# Side-chain swaps in a minibinder against PtpB

The starting design was a 93-residue helical minibinder, modelled with helices 1 and 4 against the low molecular weight protein-tyrosine-phosphatase PtpB from Staphylococcaceae. All structures and binding outcomes here were computed rather than measured.

Target sequence: MTKYIFVCTGNTCRSPLAESYMRSKFPDLDIQSRGLFVVEDAVNENSLKIIDEENLSKPSKPQNLSQEDIADSKLLVMGQNHKKAILNFYPKANVSLLSDFVGQGNKDIMDPYGGEEKDYRRVFLEISSYIDQIDNKIQ

Starting binder: SRFIAALDAARAFLVMAQAANWLDPAERAELLRLFEEFARLVLEADGGLYEEARGDIDRIRALVKHGGKADRPEIFERLKRIVKLVRRYHRAQ

Helix 1 ran from the target's D111–Y113 loop, past its T9, to its N81–F89 helix. Helix 4 lay mainly along the target's F37–E40 loop. Below, target residues are labelled as such, and all others are the binder's.

## Helix 4 and the neighboring helix 3

Step 1 paired F76L with R87L. F76 had grazed target F37 and F89, while R87 had touched target E40 and hydrogen-bonded to the backbone of target V39. The variant was predicted to bind more strongly and became the working design. L76 settled against target F37, and L87 against target E40. Leucine may have fitted better, though neither swap was tested alone.

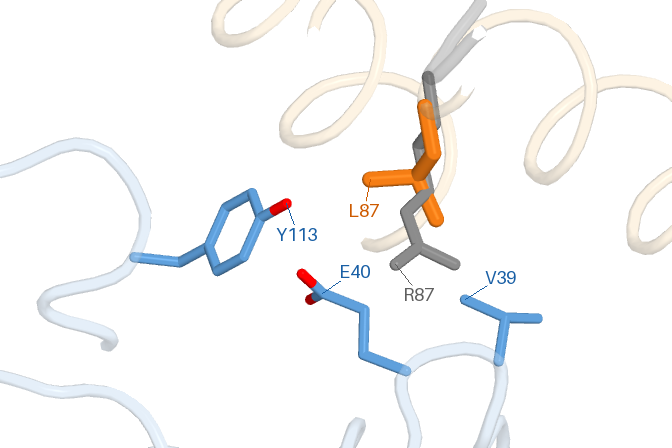
R87L beside target V39, E40 and Y113, with the old side chain gray, the new one orange and target residues blue. The close-ups each come from a single predicted structure, whose polar contacts are dashed; the text follows the consensus of the predictions, so the two can differ.

Step 2 made G48A in helix 3, where glycine had no lasting target contact. The swap seemed highly unfavorable to modelled binding and was dropped. Alanine made no lasting contact either, so the interface offered no explanation.

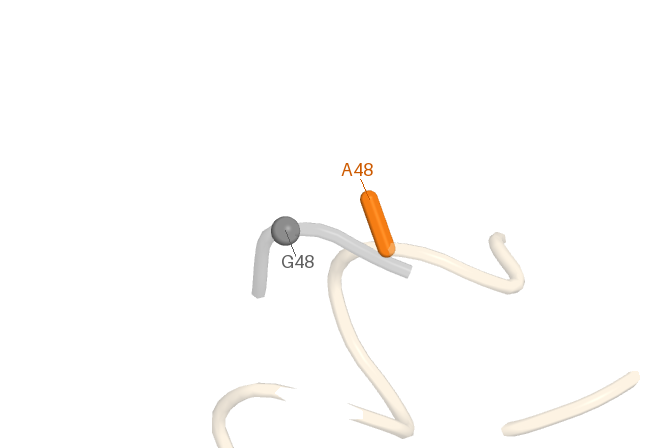
G48A, with no target residue near enough to draw.

## Helix 1 from the target's Y113 loop to its N81 helix

Step 3 combined I4L and K80W. I4 had rested on target G114, and K80 on target F37. The variant was predicted to lose much of its affinity and was set aside. It could not be placed reliably on the target, and either swap might have been responsible.

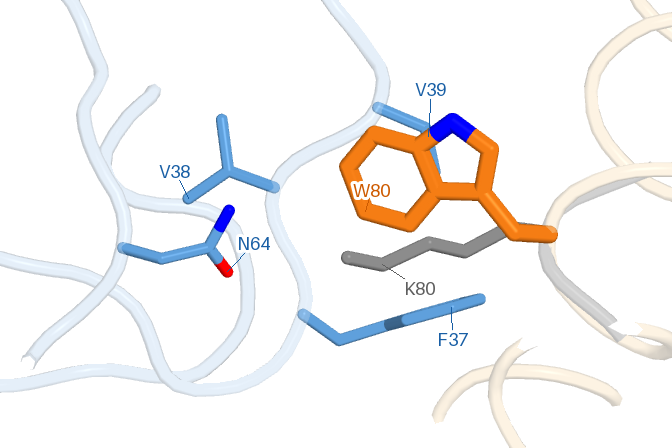
K80W laid onto the earlier pose, near target F37, V38, V39 and N64.

Step 4 joined R11S to E27A. R11 had packed against target T9 and Y113 and formed a salt bridge with target D111, despite the nearby positive charge of target R14. E27, in helix 2, had no steady contact. The computed grip was far looser, with no dependable pose, and neither swap stayed. Losing arginine's contacts was the likelier cause, although E27A could have contributed.

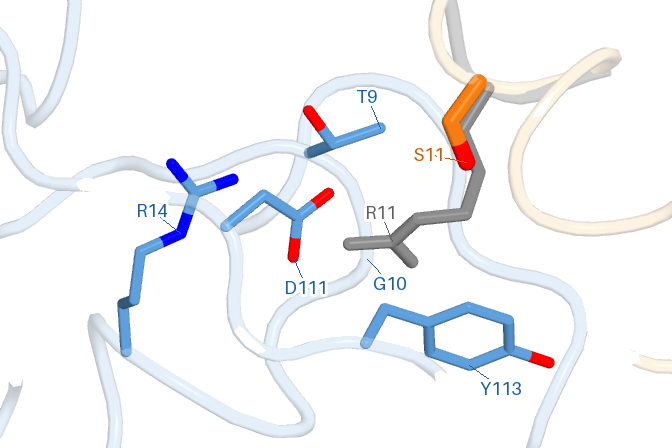
R11S laid onto the earlier pose, near target T9, G10, R14, D111 and Y113.

Step 5 tried I4L alone, at the contact with target G114. The model had it binding less strongly, so I4 remained. Leucine touched both target Y113 and G114, suggesting that isoleucine's shape mattered more than an added contact.

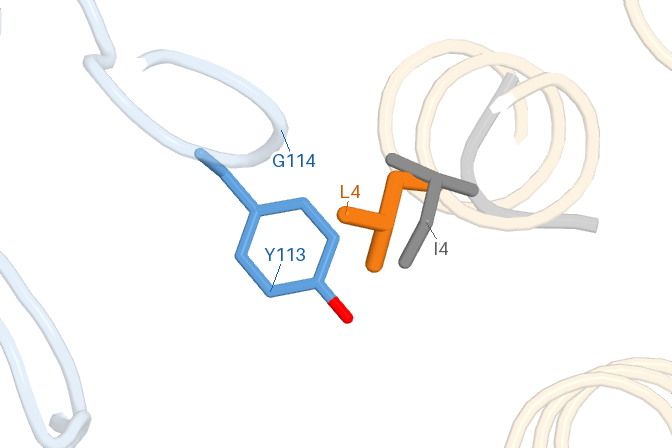
I4L beside target Y113 and G114.

Step 6 made L7F, where leucine had leaned on target Y113. This appeared very unfavorable to predicted binding and was discarded. No reliable pose emerged, perhaps because the rigid ring needed more room than the site offered.

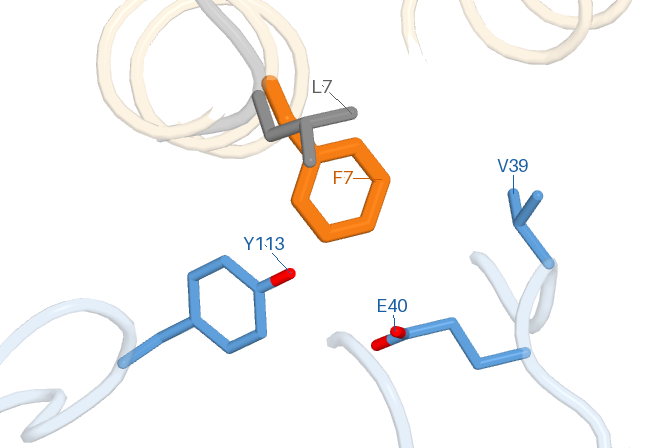
L7F near target V39, E40 and Y113.

Step 7 paired A19W with L79Y. A19 had sat against target N81, K84 and A85, with a backbone hydrogen bond to target N88, and L79 had touched target F37. Expected affinity fell sharply, and both swaps were dropped. The binder's placement became uncertain, plausibly because one or both bulky rings crowded the interface.

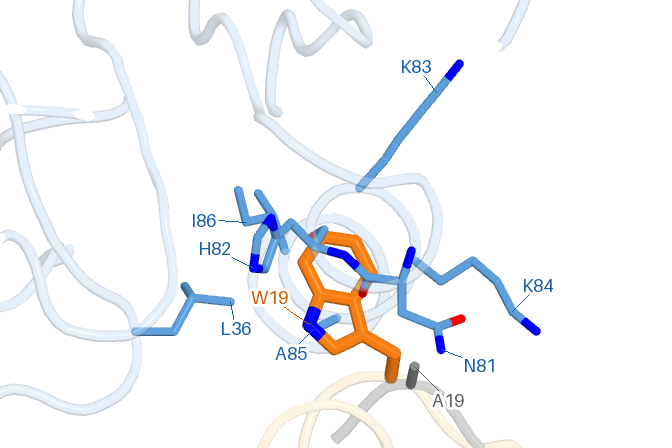
A19W laid onto the earlier pose, near target L36 and N81 through I86.

Step 8 made D8R, at an aspartate close to the likewise negative target D111. The predicted grip was far tighter, and R8 entered the working design. It hydrogen-bonded to the backbone of target Y113, while L76 lost contact with target F37. Reversing the charge probably helped by replacing a repulsion with a hydrogen bond.

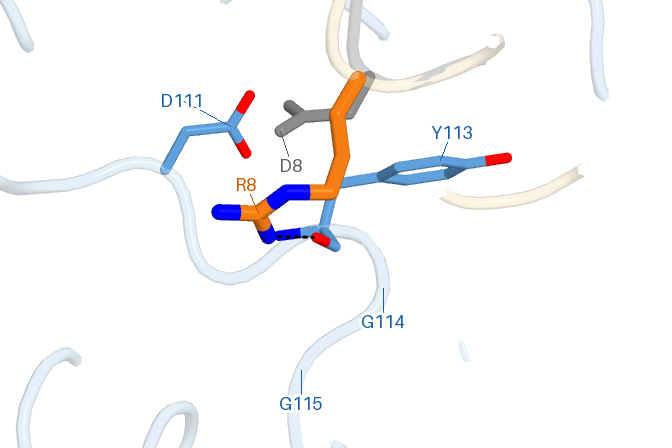
D8R beside target D111, Y113, G114 and G115.

## Between the target's F89 and F37

Step 9 tried R72V, where arginine had only brushed target N88 and F89. The variant was computed to bind more strongly and was carried forward. V72 packed against target F89, L14 reached target T9, and A20 and K69 gained backbone-mediated hydrogen bonds with target N88. A compact nonpolar side chain may have let this end seat better.

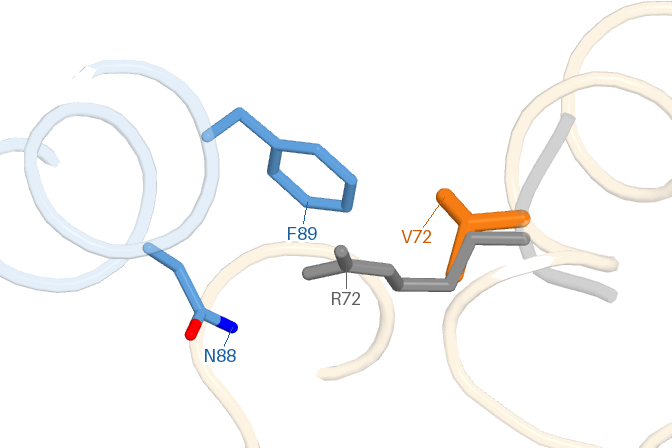
R72V beside target N88 and F89.

Step 10 combined A19L, at the contact with target N81, K84 and A85, and L79P, at the contact with target F37. The pair looked strongly unfavorable to modelled binding and was rejected. L19 kept alanine's partners, but P79 hardly reached target F37. Although L76 picked up target F89, L14, V15 and A20 lost target T9, H82 and N88, respectively. Proline may have distorted helix 4, or the larger residue at 19 may have displaced helix 1.

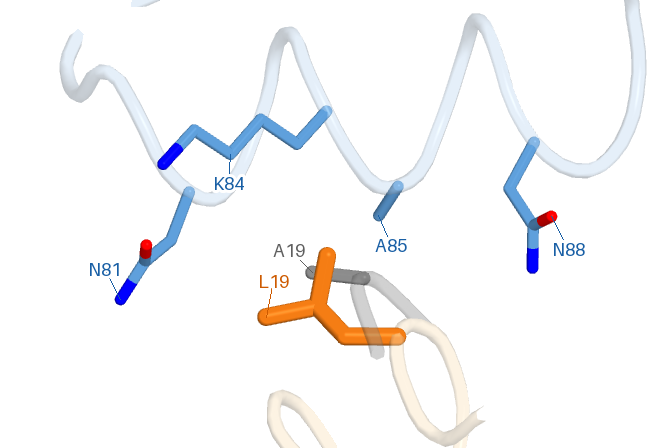
A19L beside target N81, K84, A85 and N88.

Step 11 made K80L, where lysine had lain across target F37 and V39. Predicted affinity was about unchanged, so K80 stayed. Leucine held both contacts, though V83 lost target F37 and K84 lost target V39. Lysine's hydrocarbon stem had presumably supplied enough packing already.

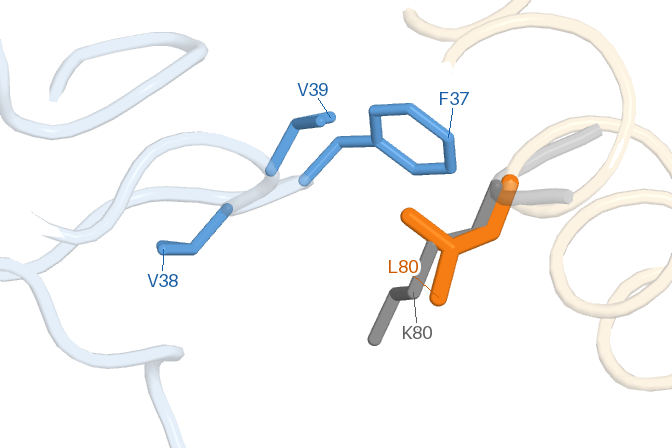
K80L beside target F37, V38 and V39.

Step 12 tried A20F, at a loop residue whose backbone had bonded to target N88. The computed grip was neither tighter nor looser, and A20 remained. F20 only skimmed target N88 while M16 gained target N81, possibly an even trade.

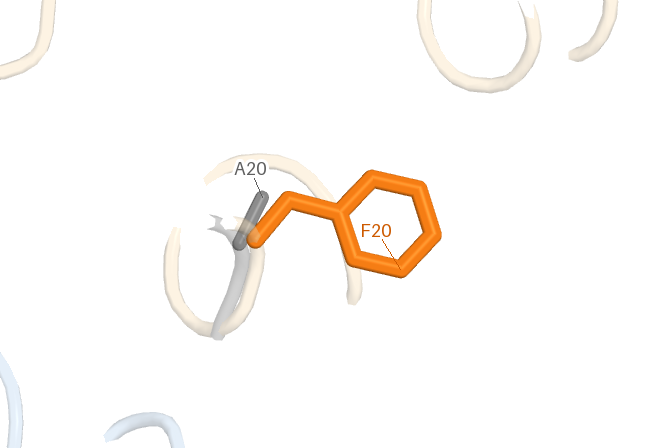
A20F, with no target residue within drawing range.

Step 13 paired A20V, at that same backbone bond, with V83Y, where valine had touched target F37 and V39. The variant was expected to bind about as strongly and was not adopted. Both positions kept their contacts, and Y83 added a hydrogen bond to target Y113. L14 lost target T9, perhaps offsetting it.

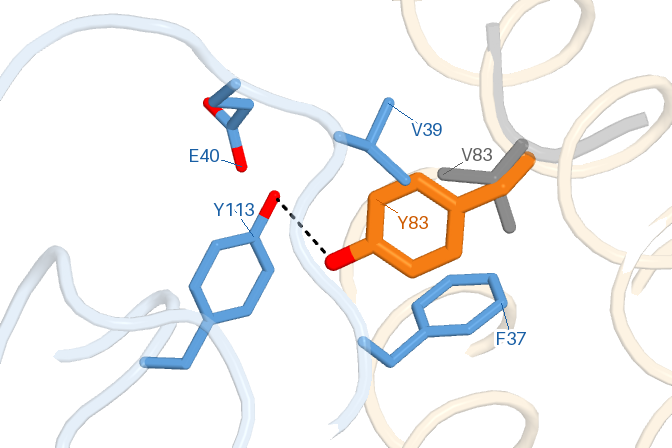
V83Y among target F37, V39, E40 and Y113.

## The target's T9 and F37 loops

Step 14 combined L14I and K80W. L14 had touched target T9 and F37, and K80 target F37 and V39. The pair seemed inconsequential for predicted binding and was left out. I14 kept only target F37, while W80 retained lysine's partners and bonded to the backbone of target V38. Tryptophan could evidently fit, so the large loss in step 3 may have depended on I4L or the earlier background.

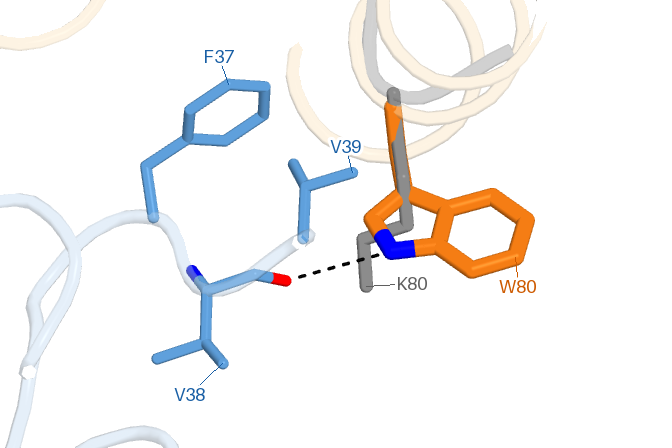
K80W beside target F37, V38 and V39.

Step 15 made V15L, where valine had nestled among target T9, N81 and H82. The variant roughly kept its computed affinity, and V15 stayed. Leucine touched only target H82, so the contacts did not explain the tie.

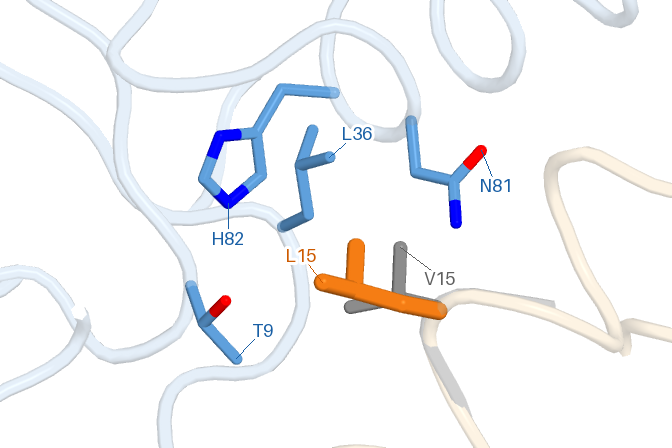
V15L near target T9, L36, N81 and H82.

Step 16 tried L87N, where leucine had rested on target E40. The modelled grip was much as before, and L87 remained. Asparagine hydrogen-bonded to that glutamate, apparently a fair substitute for packing.

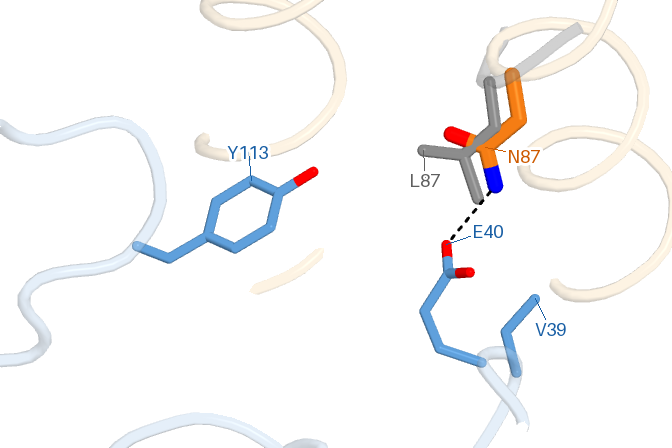
L87N near target V39, E40 and Y113.

Step 17 made V83Y alone, at the contact with target F37 and V39. It was predicted to bind about as strongly and was not kept. As in step 13, tyrosine retained the packing and bonded to target Y113 while L14 lost target T9, tying that exchange to V83Y.

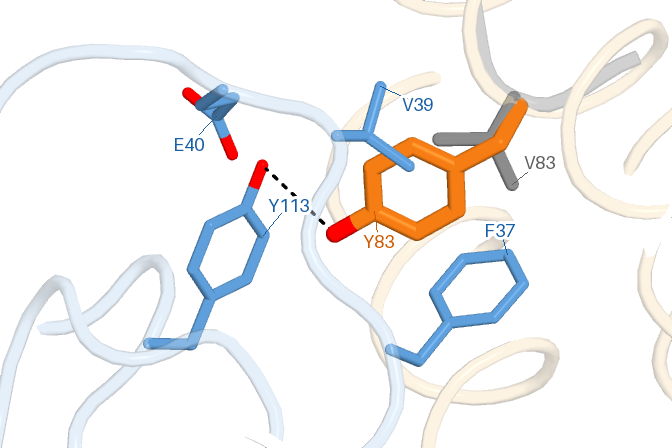
V83Y beside target F37, V39, E40 and Y113.

Step 18 paired L76S with L79V, both at leucines touching target F37. The swaps appeared to matter little for computed binding, and the leucines stayed. V79 held that contact while S76 nearly lost it. Q18 gained a bond to the backbone of target L36 and L14 lost target T9, so small shifts may have balanced out.

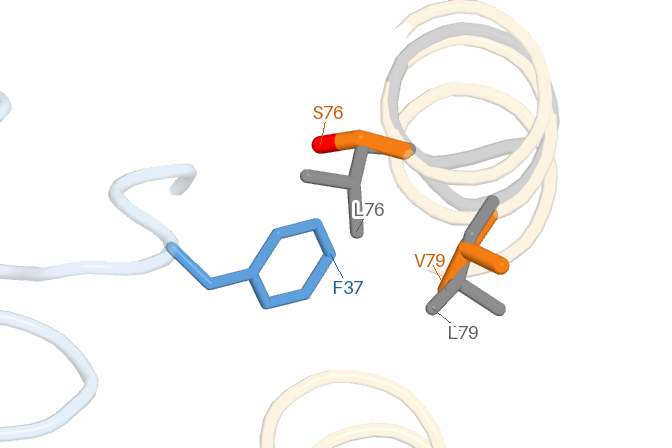
L79V and L76S beside target F37.

Step 19 combined R11D and K80V. R11 had bridged to target D111 and touched target T9 and Y113, while K80 had covered target F37 and V39. The variant was predicted to lose affinity and was dropped. V80 kept lysine's contacts. D11 packed against and hydrogen-bonded to target T9, but lost target Y113 and put negative charge near target D111. That made R11D the likelier culprit, though it was not isolated.

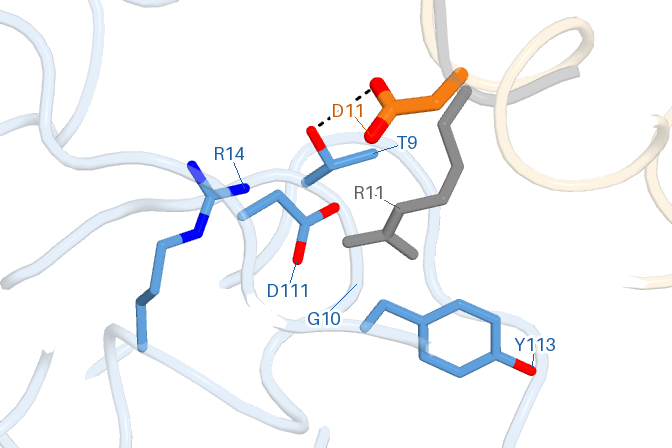
R11D among target T9, G10, R14, D111 and Y113.

## The whole interface

The best design carried D8R, R72V, F76L and R87L. Its interface was modelled with confidence, and it was predicted to bind far more strongly than the start.

Final binder: SRFIAALRAARAFLVMAQAANWLDPAERAELLRLFEEFARLVLEADGGLYEEARGDIDRIRALVKHGGKADVPEILERLKRIVKLVLRYHRAQ

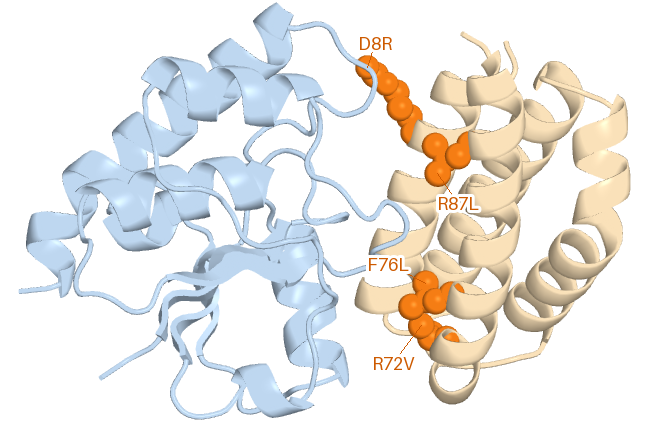
The final complex, with the target pale blue, the binder pale orange and side chains that differ from the start as orange spheres.

Along the target's D111–G114 loop, the predictions favored I4 and L7 for packing, R8 for backbone hydrogen bonds and R11 for its salt bridge. Against the target's N81–F89 helix, they favored a compact nonpolar residue at 72, supported by V15, Q18, a small A19 and K69. Mostly nonpolar packing from positions 14, 76, 79, 80 and 83 covered target F37 and V39, with latitude in side-chain choice and no clear reward for extra hydrogen bonds.

The predictions argued against acidic residues near target D111, leucine at 4, phenylalanine at 7 and alanine at 48. On the weaker evidence of paired swaps, they also disfavored removing R11, adding bulk at 19, and placing tyrosine or proline at 79.